Target, a DUF4911 domain-containing protein from the Bacteroidota/Chlorobiota group: MTDQPEYEYSPLTRTLTEGGRSIEVYIFREKGAKTWFLEVVDDHDHSSVWEESFTSDAQALGMVQRIIREEGFVAFLGPGPDDEEEVTK

Starting minibinder, 66 residues: PPFPARGYRMSVRYSPDMSVEEIRAAGRRNLEAVLRELADELSPEEAAEIAERFRILADHIIRRRQ

Here is the predicted structure of the unmutated complex.
């Protein structure tokens, strides 16, 4: 009984770092698929995924870079502003 | 079909403390929220495709954490 689809990772899969924090950008698909999925995992195993797939792996990486530019690296970090603000206040 | 003109949806987030069962339940809740928001715009076939994508994503997260 096997439920292990074969996945492949794009060569664009990479780690990004800022200020001692890091995220891993996983760009992957099932073998044979035409589009790519995106998962971003921070250094505390907080996962962010996108519900739609991307036409190309470059577009997936571009989304990550755009979010960093528009919202900051922190957009991918931790449990989220509500939990952090609640604790720190 | 091409990605929507309205751009990609915001990320769906999964906490590090979630069990396998919680990850699957979160995936189902997120799916239901999307379907409720978009019900008038989606065919049953499109809804099934979205559900499949959420299942693939949840399975990937679970596998990665193991």
């Amino acid at each position: 009984m096997t439920d292990q689809p074969e996945y492949e990772y794009s060569p664009l899969t990479r780690t990004l770092t800022e200020g001692g924090r890091s995220i891993e950008v996983y760009i992957f698909r099932e073998k044979g698929a035409k589009t790519w999925f995106l998962e971003v995992v921070d250094d505390h195993d907080h996962s962010s995924v996108w519900e739609e797939s991307f036409t190309s792996d470059a577009q997936a990486l571009g989304m990550v870079q755009r979010i960093i530019r528009e919202e900051g690296f922190v957009a991918f970090l931790g449990p989220g502003p509500d939990d952090e603000e609640e604790v720190t206040k | 079909p091409p990605f929507p003109a309205r751009g990609y949806r915001m990320s769906v987030r999964y906490s590090p403390d979630m069990s396998v069962e919680e990850i699957r339940a979160a995936g189902r809740r997120n799916l239901e929220a999307v379907l409720r928001e978009l019900a008038d715009e989606l065919s049953p076939e499109e809804a099934a495709e979205i559900a499949e994508r959420f299942r693939i994503l949840a399975d990937h997260i679970i596998r990665r954490r193991q």

The site centred on a target strand running from Asp45 to Trp50. The binder's strand paired with it at Ser47 and Val49, while the binder's second helix lay across the neighbouring sheet, meeting aromatic target residues (Tyr7, Tyr9, Tyr26, Phe28, Phe37) and the acidic Glu39, Asp45 and Glu51. All structures were predicted, and changes in binding were computed from them rather than measured. Each variant was compared with the baseline, the best design up to that point. Replacements were always in the binder.

The first variant changed Arg53 to Leu in the second helix. The arginine had rested against target Phe37 and hydrogen-bonded to the backbone of Glu51. Computed binding went down sharply, and the variant could not be placed reliably on the target. Leucine could suit an aromatic neighbour, but its side chain cannot donate a hydrogen bond, which may have mattered beside Glu51.

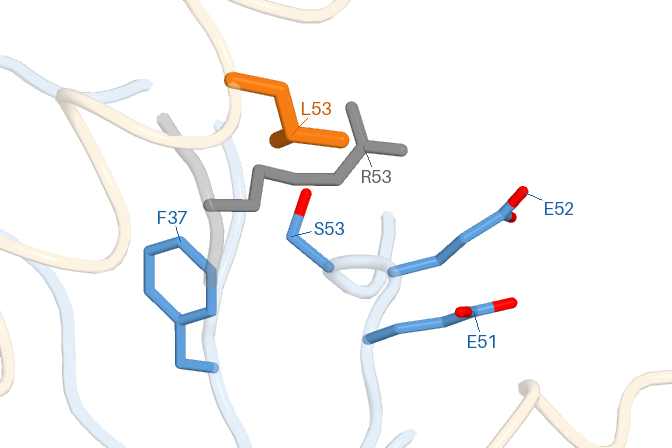
Arg53 to Leu is overlaid on the earlier pose, with the old side chain gray, the new one orange and target residues, including Phe37 and Glu51, blue. Throughout, dashed lines are the polar contacts of just the one model drawn; the discussion ignores those that don't recur across predictions.

The next variant combined Val12 to Ile, Pro16 to Phe, Arg63 to Gln and Arg65 to Gln. Val12 had paired with the backbone of target Val49, Pro16 had touched target Asp45 and His46, Arg63 had reached target Pro5 and Tyr7, and Arg65 had formed a hydrogen bond and salt bridge with target Asp45. It was predicted to bind worse, and no dependable pose emerged. Removing the charge opposite Asp45 or enlarging residue 12 could have contributed, but the replacements were not separated.

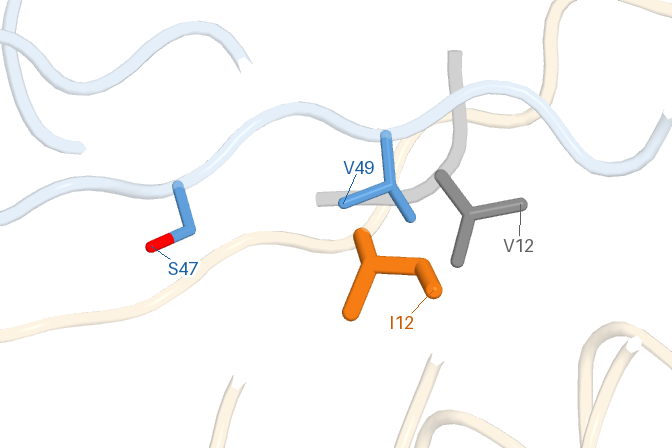
Val12 to Ile is overlaid on the earlier pose beside target Ser47 and Val49.

Arg53 to Asn was paired with Arg64 to Gln. Arg53 had contacted target Phe37 and Glu51, while Arg64 had lain against target Tyr26 and Val41 and formed a salt bridge with Glu39. Predicted affinity decreased, and the binder's position became uncertain. Neutral glutamine cannot preserve that salt bridge, a plausible cause that this pair alone could not establish.

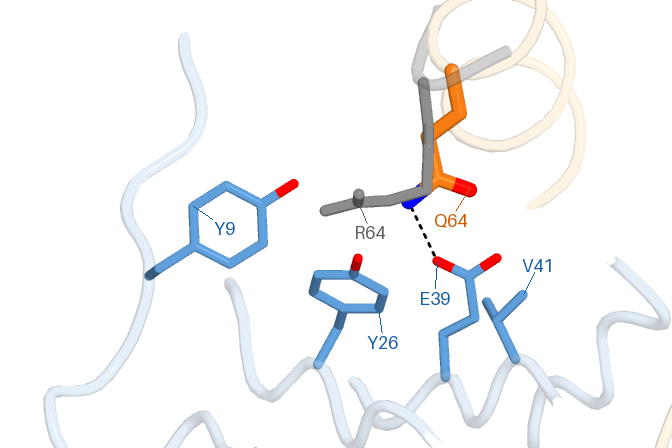
Arg64 to Gln is shown with target Tyr9, Tyr26, Glu39 and Val41.

Val12 to Ala shortened the strand residue whose backbone bonded to target Val49. Computed binding went up, and this variant became the baseline. The strand pairing remained, while in the binder's helix Asp59 gained a hydrogen bond to target Tyr7, and His60 gained contact with target Tyr7 and a hydrogen bond to Tyr9. The smaller side chain may have let the helix settle more closely against the target sheet.

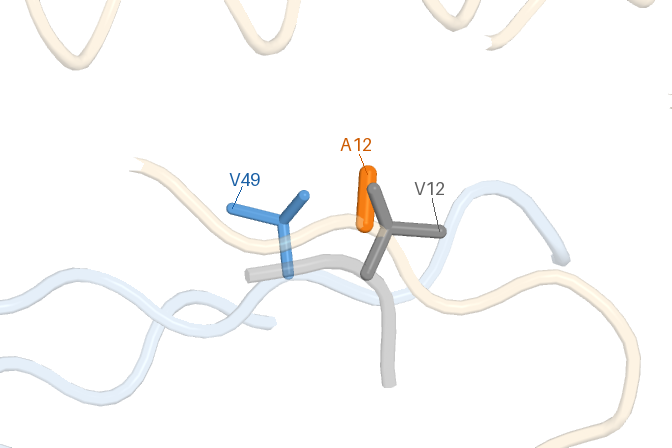
Val12 to Ala is shown opposite target Val49.

Pro4 to Ala altered the N-terminal loop. The proline had touched target Glu52 in the starting design but had no persistent partner in the baseline. The replacement was predicted to be tolerated, with no clear gain, and was not kept. Alanine also made no lasting contact, suggesting that the interface depended little on this position.

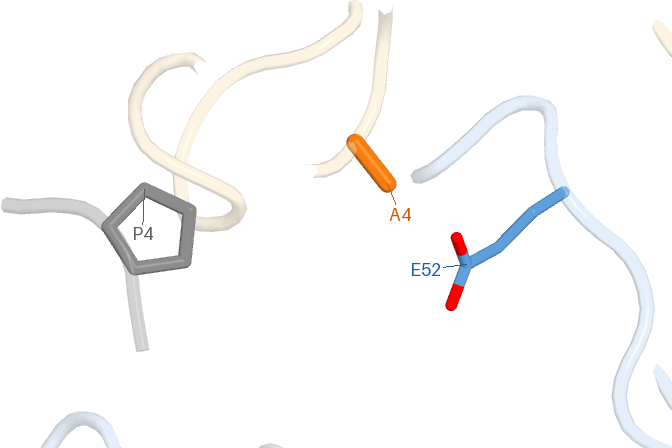
Pro4 to Ala is shown near target Glu52, with the old binder overlaid on the new pose.

Met10 to Pro, Arg13 to Val, Ser19 to Thr and Arg53 to Asn were introduced together. Met10 had only grazed target Glu51, and Arg13 had brushed target His46, Ser47, Ser48 and Ala75. Ser19 had no regular partner, and Arg53 by then only leaned on target Phe37. Predicted affinity increased, and all four replacements were carried forward.

Pro10 settled against target Ser48 and Trp50, and Val13 against target His46, while Thr19 stayed unengaged. Asn53 kept the contact with target Phe37 and restored the hydrogen bond to the Glu51 backbone. Binder Tyr8 and Arg9 gained backbone hydrogen bonds to target Trp50, although Ile61 lost its packing against target Ser47. Proline may have held the loop in a shape suited to Trp50, but no single replacement could be credited. The presence of Asn53 here also made Arg64 to Gln the likelier cause of the earlier pair's decline.

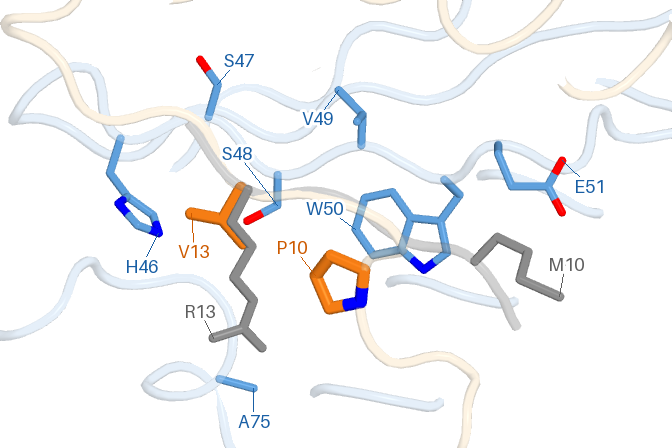
Arg13 to Val and Met10 to Pro are shown along target residues His46 to Glu51.

Tyr8 to Leu changed a loop residue that had lain on the target helix at Met63, Arg66 and Ile67, hydrogen-bonding to Arg66 and, through its backbone, to target Trp50. Computed binding was essentially unchanged, so the baseline kept tyrosine. Leucine retained the backbone bond and the packing against Arg66 and Ile67, and binder Arg64 gained packing against target Glu39. The hydrogen bond to Arg66 therefore seemed dispensable.

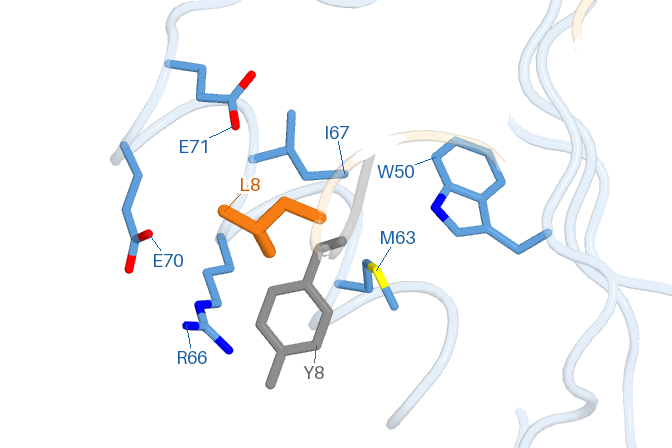
Tyr8 to Leu is shown among target Trp50, Met63, Arg66 and Ile67.

Tyr14 to Gln replaced a strand residue that had paired with the backbone of target Ser47 and covered Val49. Predicted affinity decreased steeply, and the complex could no longer be modelled with confidence. Glutamine can make the same backbone bonds, so the loss probably reflected removal of the aromatic ring from the nonpolar surface at Val49.

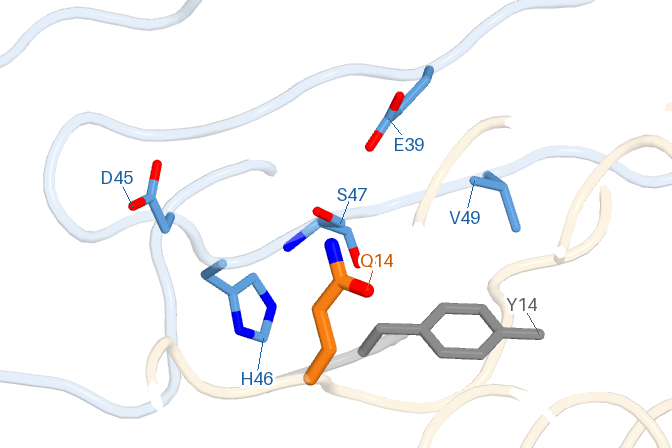
Tyr14 to Gln is overlaid on the earlier pose near target Glu39, Ser47 and Val49.

Ser11 to Val came with Ile23 to Leu. Ser11 had paired with target Val49, touched Trp50 and Glu51, and hydrogen-bonded to the Glu51 backbone; Ile23, in the first helix, had no stable target contact. The pair was predicted to be damaging. Val11 kept the pairing and packing but lost the bond to Glu51, and Leu23 remained unengaged. Contacts of binder Leu57 with target Glu51 and binder His60 with target Tyr26 also disappeared. The missing serine hydroxyl was a likely cause, though an effect of Leu23 could not be excluded.

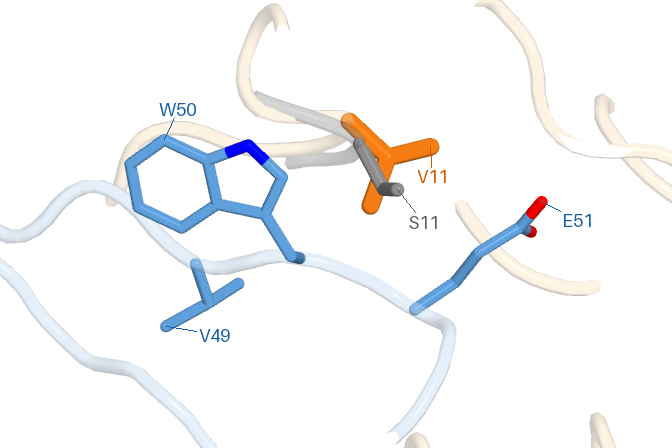
Ser11 to Val is shown with target Val49, Trp50 and Glu51.

Tyr8 to Leu was then combined with Ser15 to Pro. Tyr8 had bridged target Trp50 and the target helix, whereas Ser15, just beyond the binder's strand, had only skimmed target Asp45. This variant was predicted to bind better and became the baseline. Leu8 held the backbone bond to target Trp50 and lay against Met63, Arg66 and Ile67, while Pro15 touched Asp45 as lightly as serine had. Because Leu8 alone had been neutral, the gain pointed to Pro15 or the combination. The contacts did not explain it, although proline may have stiffened the loop.

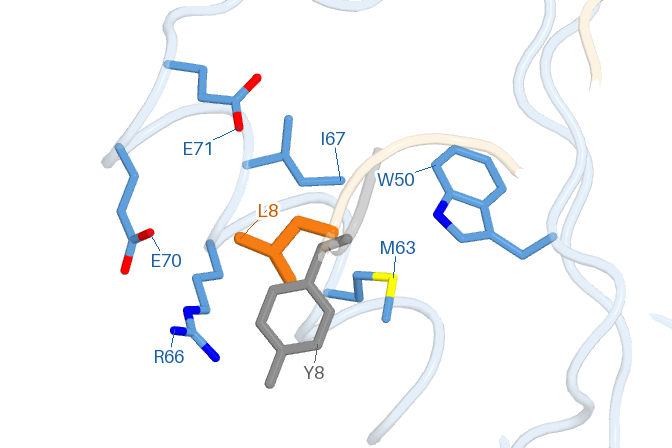
Tyr8 to Leu is shown beside target Trp50 and helix residues Met63, Arg66 and Ile67.

Another variant carried Ser11 to Phe, Val13 to Ile, Pro16 to Glu and Asn53 to Asp. Ser11 and Asn53 had both bonded to the backbone of target Glu51, while Val13 and Pro16 had touched target His46 and Asp45, respectively. Computed binding went down by a large margin. The new residues kept the old packing, but both bonds to Glu51 vanished, and Asp53 put a negative charge beside that glutamate. Binder Leu57 also lost Glu51, and His60 lost its bond to target Tyr9 while gaining packing against Glu39. Charge repulsion and the missing hydrogen-bond donors plausibly acted together.

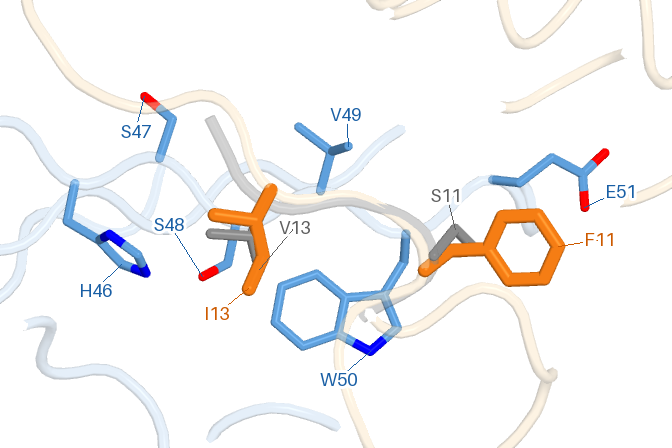
Ser11 to Phe and Val13 to Ile are shown along target residues His46 to Glu51.

Val13 to Arg returned the original residue to a strand position that had rested on target His46. Predicted affinity stayed about level, and valine was retained. Arginine instead touched target Ser48 and hydrogen-bonded to the Ala75 backbone, while binder His60 again exchanged its bond to target Tyr9 for packing against Glu39. Position 13 appeared able to use either set of partners.

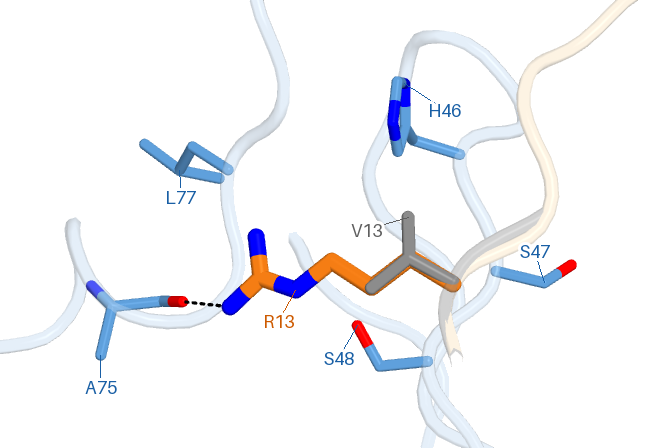
Val13 to Arg is shown with target His46, Ser48 and Ala75.

Ala12 to Glu was made with Ile61 to Leu. Ala12 had paired with target Val49, and Ile61 had made only glancing contact with target Glu39, Ser47 and Val49. The variant was predicted to bind much worse. The strand pairing survived, both new side chains pressed on Val49, and Leu61 also met Glu39. However, binder Ile50 lost target Glu51, and His60 lost its bond to target Tyr9. A larger, charged residue beside nonpolar Val49 may have disturbed the helix's fit, although the role of Leu61 was unresolved.

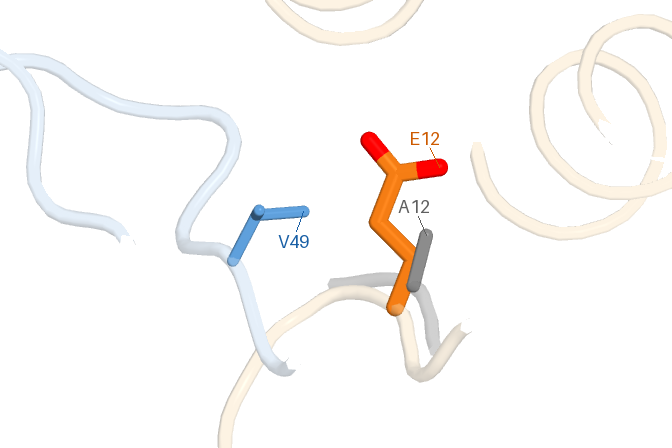
Ala12 to Glu is shown opposite target Val49.

Leu8 to Trp and Ala12 to Tyr placed aromatic rings where leucine had contacted target Trp50, Met63, Arg66 and Ile67 and alanine had paired with target Val49. Predicted affinity decreased. Trp8 touched target Met63 and Glu71 but gave up leucine's other contacts, including the backbone bond. Tyr12 kept its pairing and reached target Glu51, which lost its contacts with binder Ser11 and Ile50. Either ring may have been too bulky for the existing arrangement.

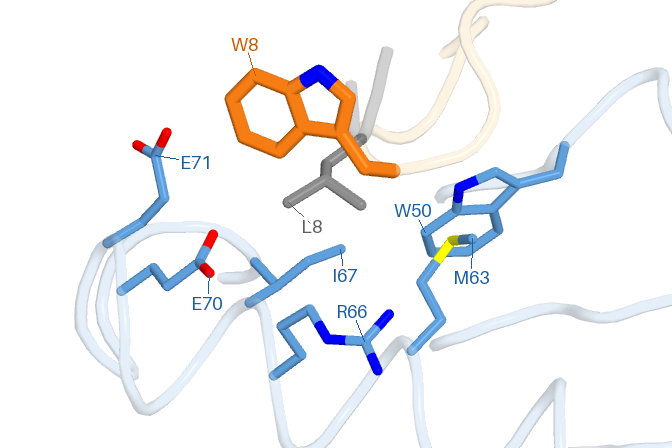
Leu8 to Trp is shown among target Trp50, Met63, Arg66, Ile67 and Glu71.

Pro1 to Ser accompanied Arg63 to Gln. Pro1 had no consistent target contact, and Arg63, near the end of the second helix, by then scarcely reached target Tyr7. The pair was predicted to be advantageous, and both replacements entered the baseline. Ser1 remained free, whereas Gln63 lay against Tyr7. Binder Asn53 gained packing and a further hydrogen bond with target Glu51, as binder Leu57 lost contact with it. Gln63 seemed the likelier contributor, perhaps by fitting the tyrosine ring more closely, but it was not tested alone.

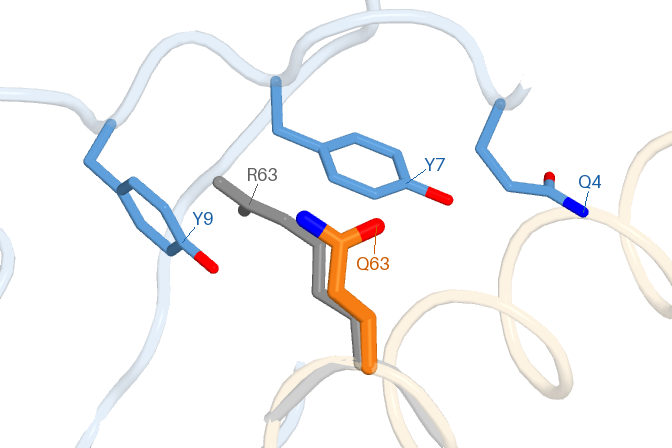
Arg63 to Gln is shown with target Gln4, Tyr7 and Tyr9.

Pro4 to Ala and Ser11 to Val were next made together. Pro4 had no lasting partner, while Ser11 still contacted target Val49, Trp50 and Glu51. Computed binding went down. Ala4 stayed unengaged, and Val11 again lacked the bond to the Glu51 backbone. Binder Asn53 lost its newly gained contacts with Glu51, although binder Phe3 now touched that residue. Since Ala4 had been tolerated earlier, the result strengthened the case for the serine hydroxyl.

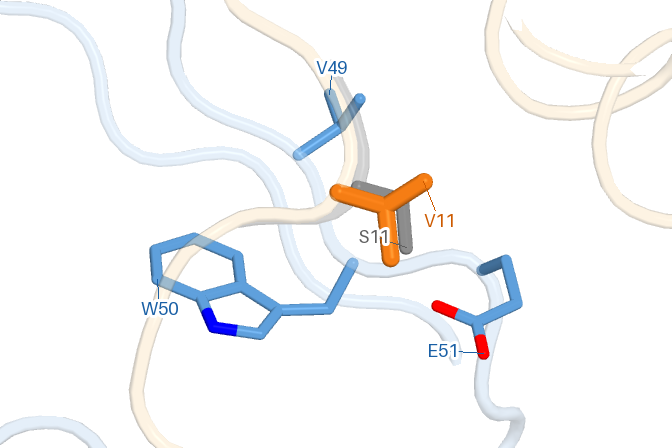
Ser11 to Val is shown beside target Val49, Trp50 and Glu51.

Arg6 to Gln, Tyr14 to Pro, Pro15 to Asp and Arg65 to Ile formed a further variant. Arg6 had no regular partner, Tyr14 had engaged target Ser47 and Val49, and Pro15 had brushed target Asp45 and His46. Arg65 had hydrogen-bonded to target Asp45 and Ser47 and formed a salt bridge with Asp45. The set was predicted to be severely damaging, and no reliable pose was found. Proline lacks both tyrosine's aromatic ring and the backbone NH used in strand pairing, while Asp15 and Ile65 made the binder more negative near Asp45. Any of these could have contributed.

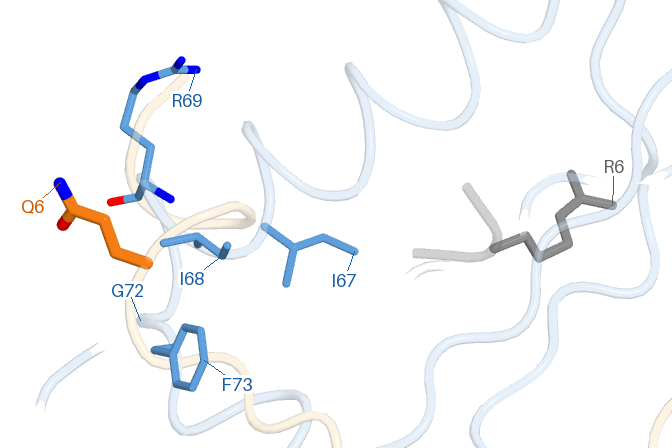
Arg6 to Gln is overlaid on the earlier pose near target Ile67, Ile68, Arg69 and Phe73.

The best design overall was the baseline established by Pro1 to Ser and Arg63 to Gln, and it was predicted to bind far better than the start, with a confidently modelled interface. It also carried Leu8, Pro10, Ala12, Val13, Pro15, Thr19 and Asn53.

Final sequence: SPFPARGLRPSAVYPPDMTVEEIRAAGRRNLEAVLRELADELSPEEAAEIAENFRILADHIIQRRQ

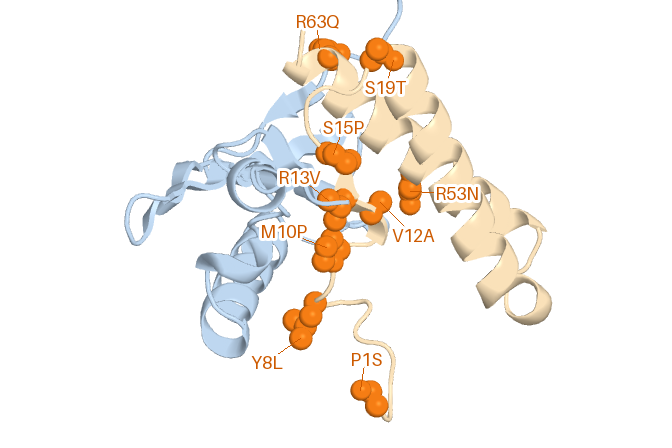
The final complex is shown with the target pale blue, the binder pale orange and side chains that differ from the start as orange spheres.

The predictions favored a binder strand paired with target Ser47 and Val49, with serine at position 11 to bond to target Glu51, a small residue at 12 and tyrosine at 14 to cover Val49. In the preceding loop, leucine or tyrosine at 8 suited the target helix, and prolines at 10 and 15, flanking the strand, each accompanied a predicted gain. Positions 4 and 13 tolerated the single replacements tried.

Along the second helix, the favored design placed a hydrogen-bond donor at 53 beside target Glu51, nonpolar Ile56 and Leu57 on target Phe37, His60 among the target's aromatic residues and Gln63 on target Tyr7, although positions 56, 57 and 60 were never varied. Binder Arg64 and Arg65 supplied positive charge opposite target Glu39 and Asp45. The predictions argued most directly against leucine at 53 and glutamine at 14. With the lesser certainty of combined replacements, they also disfavored nonpolar residues at 11, bulk or charge at 12, tryptophan at 8, proline at 14, an acid at 53 and removal of either Arg64 or Arg65.